A leucine on a helix of GSK3-beta interaction protein, from Xenopus tropicalis, sits at the center of this binding site, where framework and loop side chains of a nanobody (VHH) gather around it. All complexes described here are computer models, and each binding outcome is predicted from them rather than measured.

Target sequence: MEVDYNPMDLPVNTVYEDESEFRDLEGTDVKDMCLEAEAIVNDVLFAVGNMFVSKTLPCAVDVAYINVEIKEGTRYCLELTDAGLRVAGYAFDHLAEGLCSQYHETVYSLLDSLSPAYREAFGNALLQRLEALKRDGQS

Starting nanobody: EVQLVESGGGLVQPGGSLTLSCAASGFTVSNDIMAWYRQAPGKKRELVAFIWGASLTRYMDSVKGRFTISRDNAKNSVYLQMNSLRAEDTAVYYCAALPNFYNLASWGQGTLVTVSS

This is the structural model for those sequences.
């Protein structure tokens, strides 16, 4: 009915002739920001009210966006790149134009700066991990 | 290369005080998860205190009110101030560091604290 733009142009011209499979293997496993964003969400979801990778903003190898609602109720849109994570907006799926925000190397550092309730939940989980931690060679 | 070196252990009388130091190299201690553990003769290693984030701290009940963990980012070091020491505090004390929640810990070699009357 509308322009049902077929994806057949992509597979026919690109996949078999360009051998792009060999170049993409490494990038799809670890360095893909969209995949990394999903891993980040899974790591800290227990300590926030809601969190998920944006489905309307770019989700690619070099950038992804994560929506988070902290337990205090405030919403943020986070930008993930190879520079780290930063607050990119103050609503789900929204990028605040001209926002100059600090990059954090980890989601832990960023959420720690935004949410006392995150700090408490993380501290409780950290207690459990540290009590289970085993030193090499120690029985 | 990541290294943690504890110092400050020794012999002390009950009721005395000691300060343990953990000097880090190969990484920075700011915002890392840093912890002190101890292992008494014949016992399992136990967590004593930890510090994370913007110097948030927690203490196990056995040492709360007597021990203080702190961090000096300029010296890249973590400390354990131990006051009102008791015989049951006798142990080898270990410093541990985790750069984040899921990473493997780096451990120091330990420093012996003996509290004897």

Numbering runs sequentially along each chain, not by an antibody scheme. The central leucine is target Leu130, touched by binder Ile33, Ala35, Tyr37, Leu47 and Phe50. Every mutation is in the binder, and each step is built on and compared with the working design, the best variant so far.

## Step 1: Asn31Leu

Asn31, in CDR1, has no stable contact with the target. The predicted effect of leucine here is neutral, and the working design stays. Leu31 finds no steady partner either, which may be why trading a polar side chain for a nonpolar one matters little.

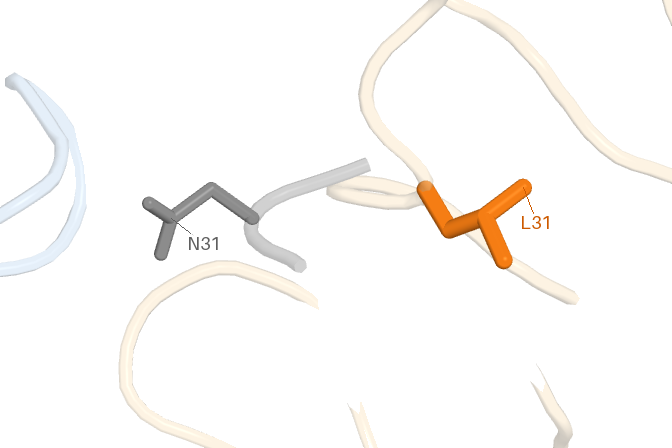
Asn31Leu, with the old binder overlaid on the new pose, the old side chain gray and the new one orange; target residues, blue in close-ups, are too distant to appear. The close-ups each come from a single predicted structure, whose polar contacts are dashed; some don't hold up in repeat predictions, and the text doesn't count them.

## Step 2: Gly53Tyr and Phe101Gly

Gly53, in CDR2, grazes target Asp112. Phe101, in CDR3, lies against target Ala125, Leu126 and Arg129, and its backbone hydrogen-bonds to that arginine. Together the mutations have a negative predicted effect and are dropped.

Tyr53 reaches target Tyr108 and Phe122, but Gly101 holds no contact and the pose shifts. Losing the phenyl ring plausibly costs more than the tyrosine supplies, though the two changes are not separated.

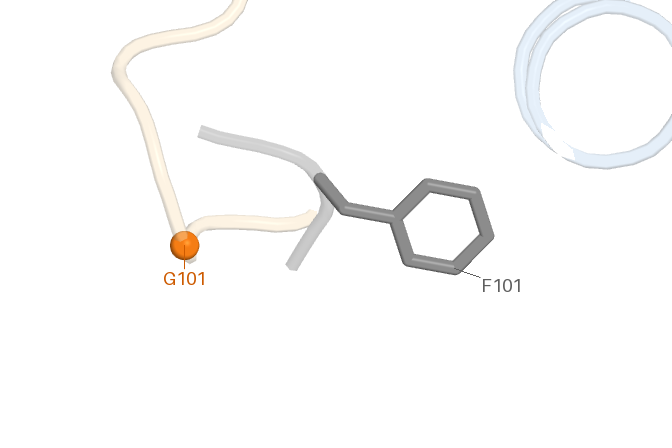
Phe101Gly, with the old binder overlaid on the new pose and no target residue near enough to draw.

## Step 3: Phe50Met

Phe50, in CDR2, covers target Leu126, Leu127 and Leu130. Methionine leaves the prediction essentially unchanged, so phenylalanine stays. Met50 touches the same leucines, suggesting that a long, flexible nonpolar side chain can stand in for the ring.

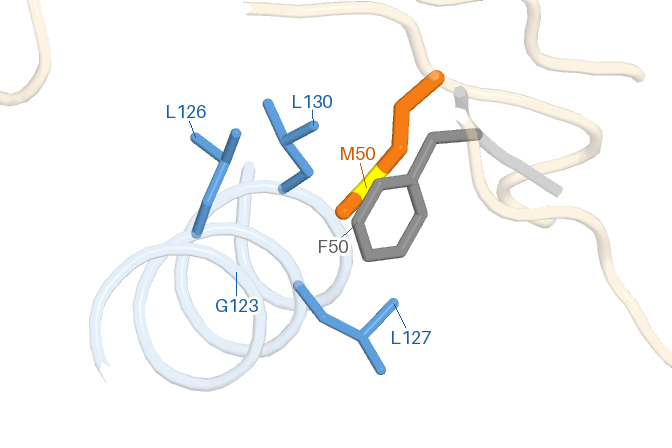
Phe50Met beside target Gly123, Leu126, Leu127 and Leu130.

## Step 4: Leu104Pro

Leu104, in CDR3, has no lasting target partner. The predicted effect is neutral, and the mutation is not adopted. Pro104 only brushes target Arg129. Proline restricts the backbone, but that alone seems to offer little here.

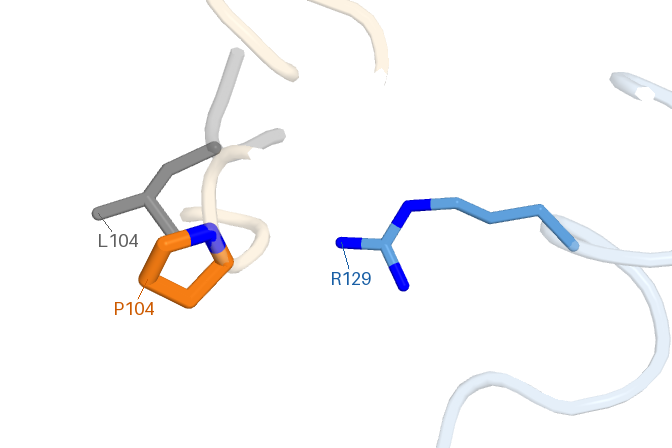
Leu104Pro near target Arg129.

## Step 5: Ala35Ile and Arg58Lys

Ala35, in CDR1, touches target Leu130. Arg58, in CDR2, forms a salt bridge with target Glu120, rests against Gly123 and hydrogen-bonds to Asn124. The pair comes out neutral in the prediction and is set aside.

Ile35 still meets target Leu130, while Lys58 retains only Gly123. Either the arginine's polar contacts contribute little, or other changes, including a new hydrogen bond from binder Asn31 to target Glu105, offset their loss.

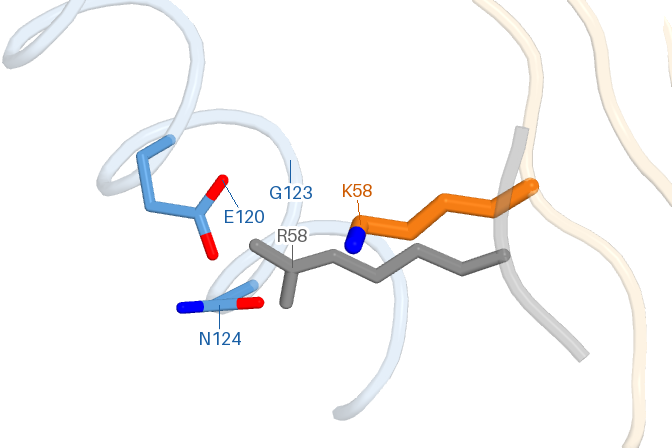
Arg58Lys with target Glu120, Gly123 and Asn124.

## Step 6: Asn100Gly and Leu104Pro

Both positions lie in CDR3, where Asn100 skims target Tyr108 and Leu104 makes no steady contact. The predicted effect is slightly positive, and both mutations enter the working design.

Gly100 and Pro104 make only glancing contact with target Tyr108 and Arg129, respectively, so direct contacts explain little. Since proline alone is neutral in step 4, the gain probably involves glycine, by itself or with proline. Glycine permits unusual backbone angles and may help the loop settle.

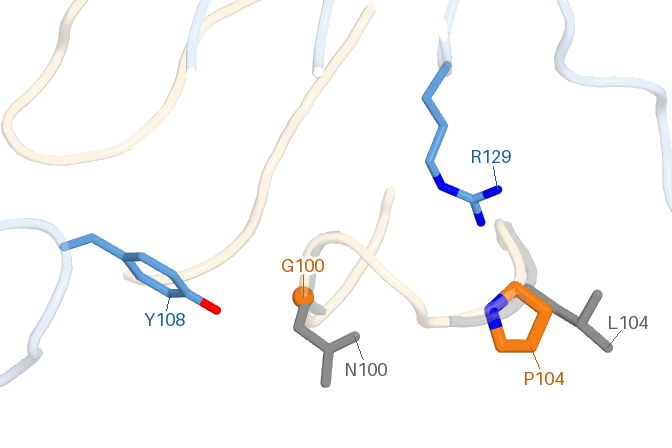
Asn100Gly and Leu104Pro with target Tyr108 and Arg129, the old binder overlaid on the new pose.

## Step 7: Asn31Leu and Asn103Ala

Asn31 now touches target Thr106, and Asn103, in CDR3, hydrogen-bonds through its backbone to target Arg129. This pair has a positive predicted effect and is carried forward.

Leu31 has no stable partner, and Ala103 keeps the backbone bond, which needs no asparagine side chain. Binder Ala35 and Leu98 regain contact with target Leu130 and Arg129, respectively. The neutral result in step 1 points toward Ala103 or the combination, but the background has changed, so credit remains uncertain.

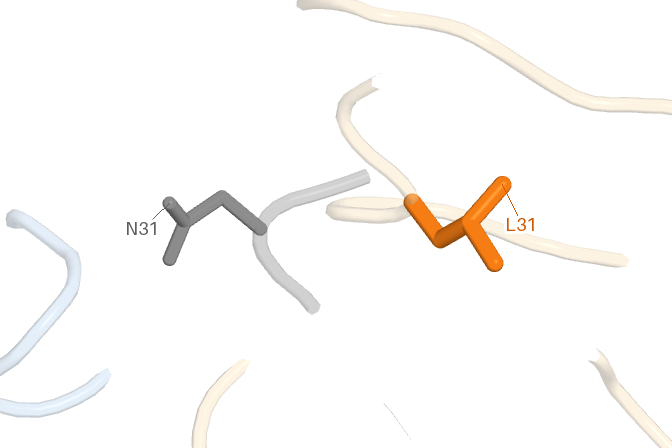
Asn31Leu, with the old binder superimposed on the new pose and no target residue within drawing range.

## Step 8: Ala54Ser and Phe101Ile

Ala54, in CDR2, touches target Ser109. Phe101 now nestles among target Phe46, Phe122, Ala125, Leu126 and Arg129, with backbone hydrogen bonds to Asp43 and Arg129. The predicted effect is negative, and neither mutation is kept.

Ser54 hydrogen-bonds to target Asp112, and Ile101 reaches all the residues that surrounded the ring, so the contacts show no obvious cause. A branched side chain may fit this partly aromatic pocket less closely, but serine could also be responsible.

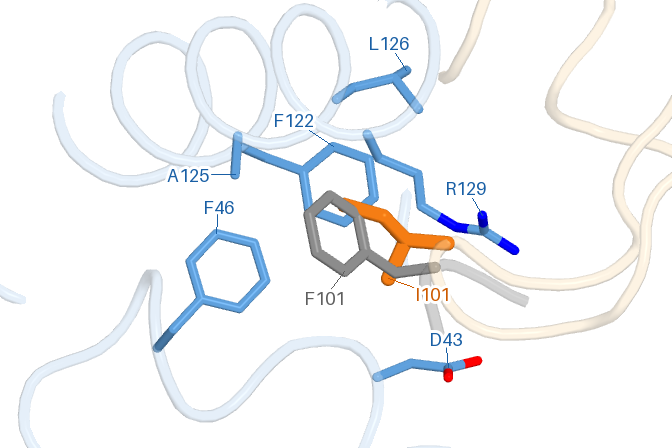
Phe101Ile among target Asp43, Phe46, Phe122, Ala125, Leu126 and Arg129.

## Step 9: Met34Ile and Ala105Pro

Met34, in CDR1, has no steady target contact, while Ala105, in CDR3, sits against target Leu133. With a negative predicted effect, the pair is discarded.

Ile34 remains out of contact, and Pro105 scarcely reaches target Leu133. Proline may distort the end of the loop, or isoleucine may disturb the nanobody's own packing; this step cannot distinguish them.

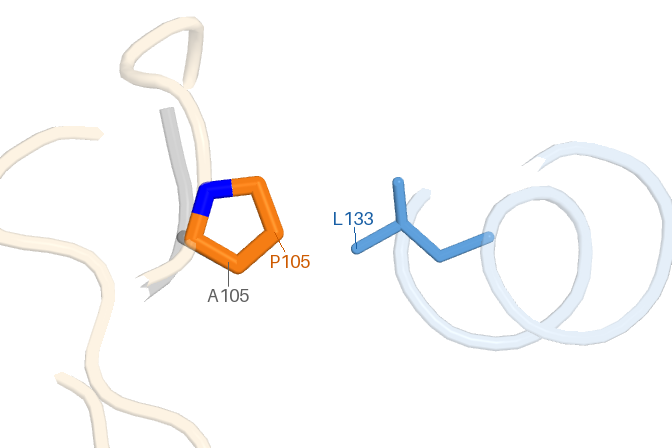
Ala105Pro near target Leu133, with the old binder overlaid on the new pose.

## Step 10: Phe101Leu

Phe101 changes alone, in its pocket of target Phe46, Phe122, Ala125, Leu126 and Arg129. The predicted effect is negative, so the ring stays.

Leu101 preserves the backbone bonds and most of the packing but no longer reaches target Phe122. Binder Tyr102 also loses target Asp43. Being nonpolar appears insufficient here, and the pocket probably favors the reach and flat face of phenylalanine.

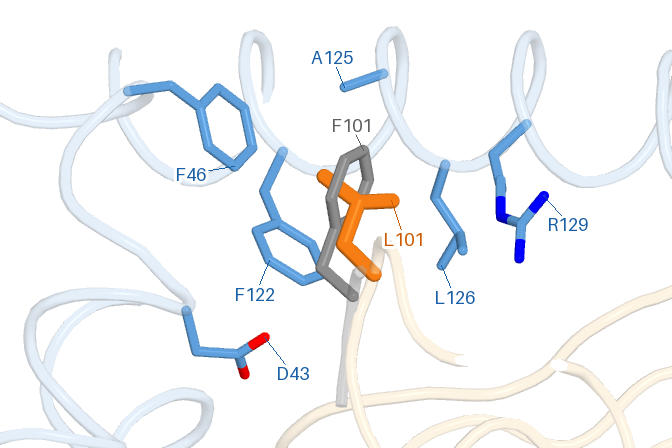
Phe101Leu among target Asp43, Phe46, Phe122, Ala125, Leu126 and Arg129.

## Step 11: Leu56Thr

Leu56, in CDR2, leans on target Arg119. Threonine has a large positive predicted effect and joins the working design.

Thr56 keeps that contact and adds a hydrogen bond to target Asp112. Binder Trp52 also bonds to this aspartate, and binder Ile33 meets target Tyr108. A small hydroxyl-bearing side chain likely suits this charged patch because it can donate a hydrogen bond to the carboxylate, which leucine's side chain cannot.

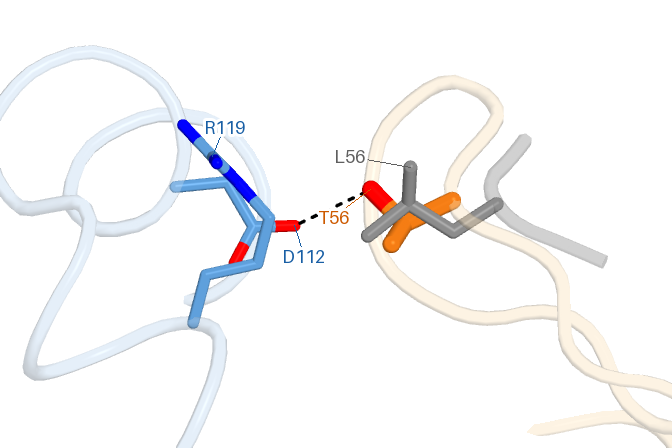
Leu56Thr with target Asp112 and Arg119.

## Step 12: Thr56Tyr

Thr56 hydrogen-bonds to target Asp112 and touches Arg119. For tyrosine, the predicted effect is strongly negative, and threonine remains.

Tyr56 lies against both target residues but hydrogen-bonds to Arg119 instead of Asp112. Binder Asp32 also comes close to that aspartate, bringing like charges together. Tyrosine's hydroxyl probably sits too far from the backbone to do threonine's job. Both leucine and tyrosine lack the bond to target Asp112, and both rank far below threonine.

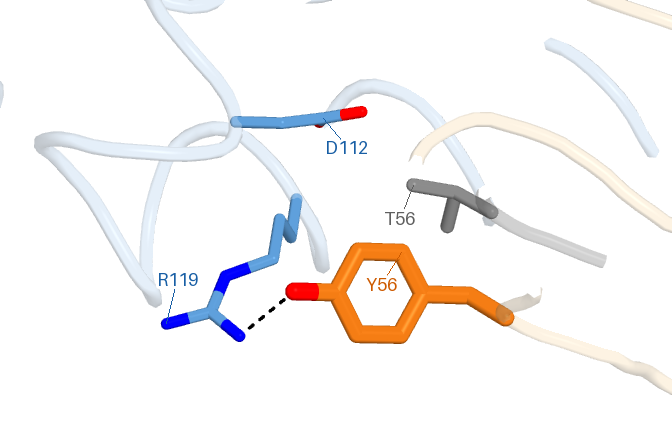
Thr56Tyr with target Asp112 and Arg119.

## Step 13: Phe101Ile and Tyr102Asn

Phe101 fills its pocket, now with backbone bonds to target Asp43, Tyr108 and Arg129. Its CDR3 neighbor Tyr102 rests on target Asp43. A large negative predicted effect keeps this pair out of the working design.

Ile101 loses its packing against target Phe46 and Arg129 and its bonds to Asp43 and Tyr108. Asn102 only grazes target Asp43 and Arg129. Removing adjacent aromatic rings may loosen the loop's hold, though the share of each is unknown.

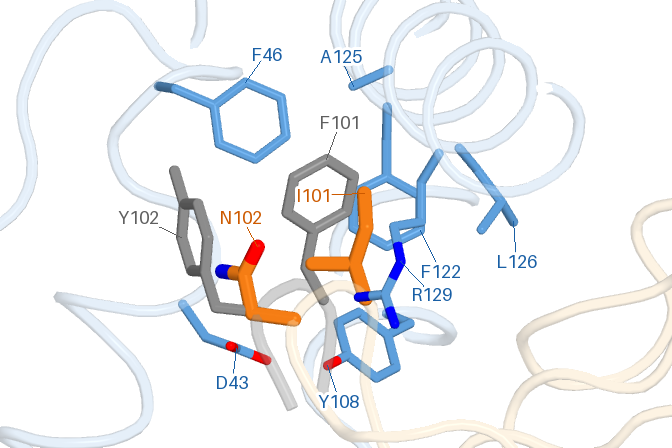
Phe101Ile and Tyr102Asn with target Asp43, Phe46, Tyr108, Phe122, Ala125, Leu126 and Arg129.

## Step 14: Arg58Asn and Phe101Val

Arg58 touches target Gly123 and hydrogen-bonds to Asn124, while Phe101 occupies the pocket lined by target Phe46 and Phe122. The predicted effect is negative, leaving the working design unchanged.

The pose shifts, Asn58 has no steady partner, and Val101 keeps much of the pocket but misses target Ala125. Binder Ala35 and Tyr37 no longer pack against target Leu130. Either shortened side chain could be what unsettles the interface.

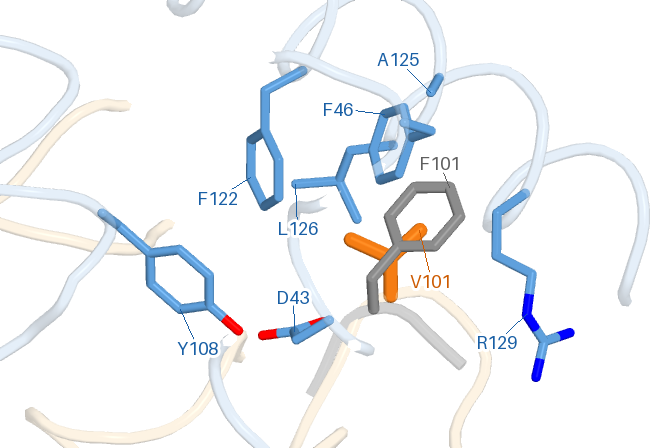
Phe101Val with target Asp43, Phe46, Tyr108, Phe122, Ala125, Leu126 and Arg129.

## Step 15: Phe50Thr

Phe50 still spans target Leu126, Leu127 and Leu130. Threonine's predicted effect is negative, and it is not retained.

Thr50 reaches only target Leu130. Methionine covers the whole patch and is neutral in step 3, so this position seems to need nonpolar bulk and reach more than aromaticity.

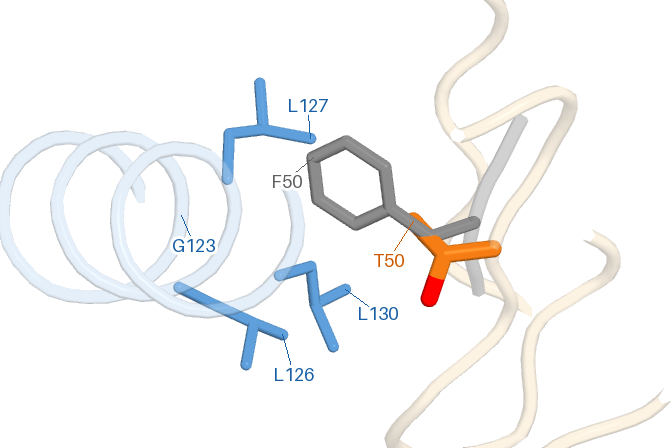
Phe50Thr beside target Gly123, Leu126, Leu127 and Leu130.

## Step 16: Leu31His and Tyr102Trp

Leu31 now lies against target Glu105 and Thr106, and Tyr102 against target Asp43. The predicted effect is neutral, and neither mutation goes forward.

His31 keeps those partners and adds target Leu25. Trp102 hydrogen-bonds to the backbone of target Asn42 and, through its own backbone, to Arg129. Binder Arg45 meanwhile loses target Leu133 and Lys134, so gains and losses may cancel.

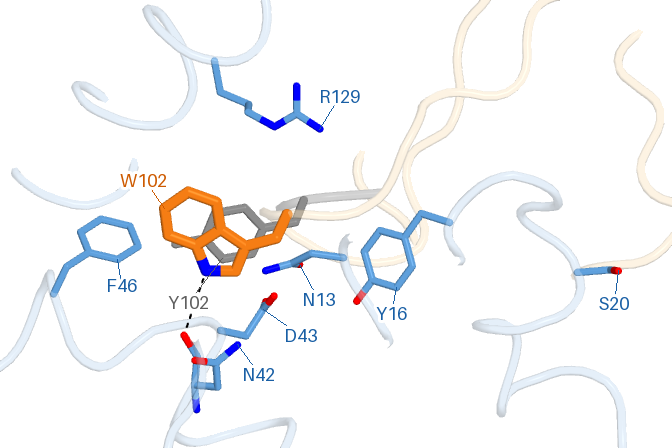
Tyr102Trp with target Asn13, Tyr16, Ser20, Asn42, Asp43, Phe46 and Arg129.

## Step 17: Thr28Pro

Thr28, in CDR1, makes no stable target contact. Proline brings a slightly positive predicted effect and is adopted.

Pro28 has no steady partner either, and the contacts do not explain the gain. One possibility is that proline steadies CDR1 in a suitable shape.

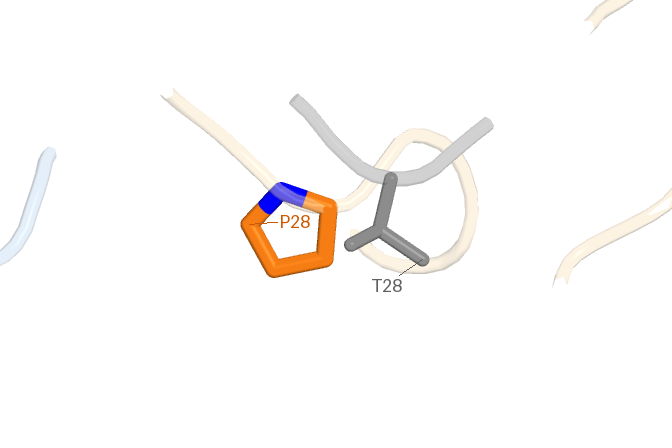
Thr28Pro, with no target residue close enough to show.

## The best design

The working design after step 17 is the best overall, with a large positive predicted effect relative to the start. It carries Thr28Pro, Asn31Leu, Leu56Thr, Asn100Gly, Asn103Ala and Leu104Pro, and its interface is modeled with confidence.

Final nanobody: EVQLVESGGGLVQPGGSLTLSCAASGFPVSLDIMAWYRQAPGKKRELVAFIWGASTTRYMDSVKGRFTISRDNAKNSVYLQMNSLRAEDTAVYYCAALPGFYAPASWGQGTLVTVSS

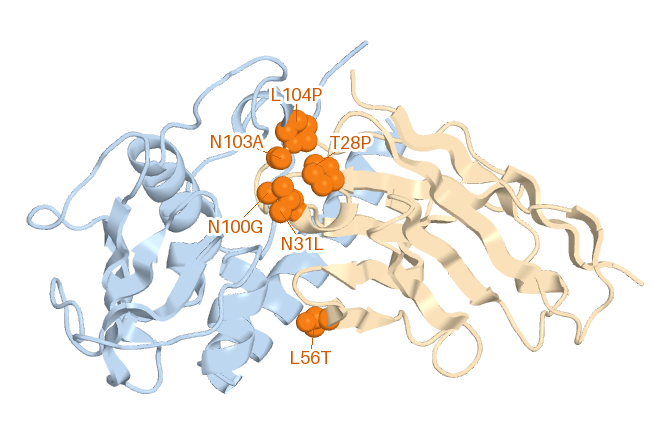
The whole final complex, with the target pale blue, the binder pale orange and the side chains that differ from the start as orange spheres.

## What this target wants

The predictions favor broad nonpolar cover over target Leu126, Leu127 and Leu130, supplied by binder Ile33, Tyr37, Leu47, Phe50, Trp52, Met60 and Leu98. At binder position 50, phenylalanine or methionine spans the patch. Position 101 appears more selective: phenylalanine fits the pocket lined by target Phe46 and Phe122, and every variant replacing it ranks lower, although only leucine is tested alone. The backbone of binder residues 101 to 103 holds target Arg129 through hydrogen bonds.

At the charged edge, the predictions strongly favor threonine at binder position 56, probably as a short hydrogen-bond donor to target Asp112. Binder Arg58 bonds to target Asn124, though a variant containing lysine ranks about as well. Smaller gains accompany loop mutations, including glycine, alanine and proline, that may act through shape.

The modeled results argue against leucine or a bulky ring at binder position 56, a short polar residue at 50, and a smaller, nonaromatic residue at 101. They also disfavor Met34Ile combined with Ala105Pro.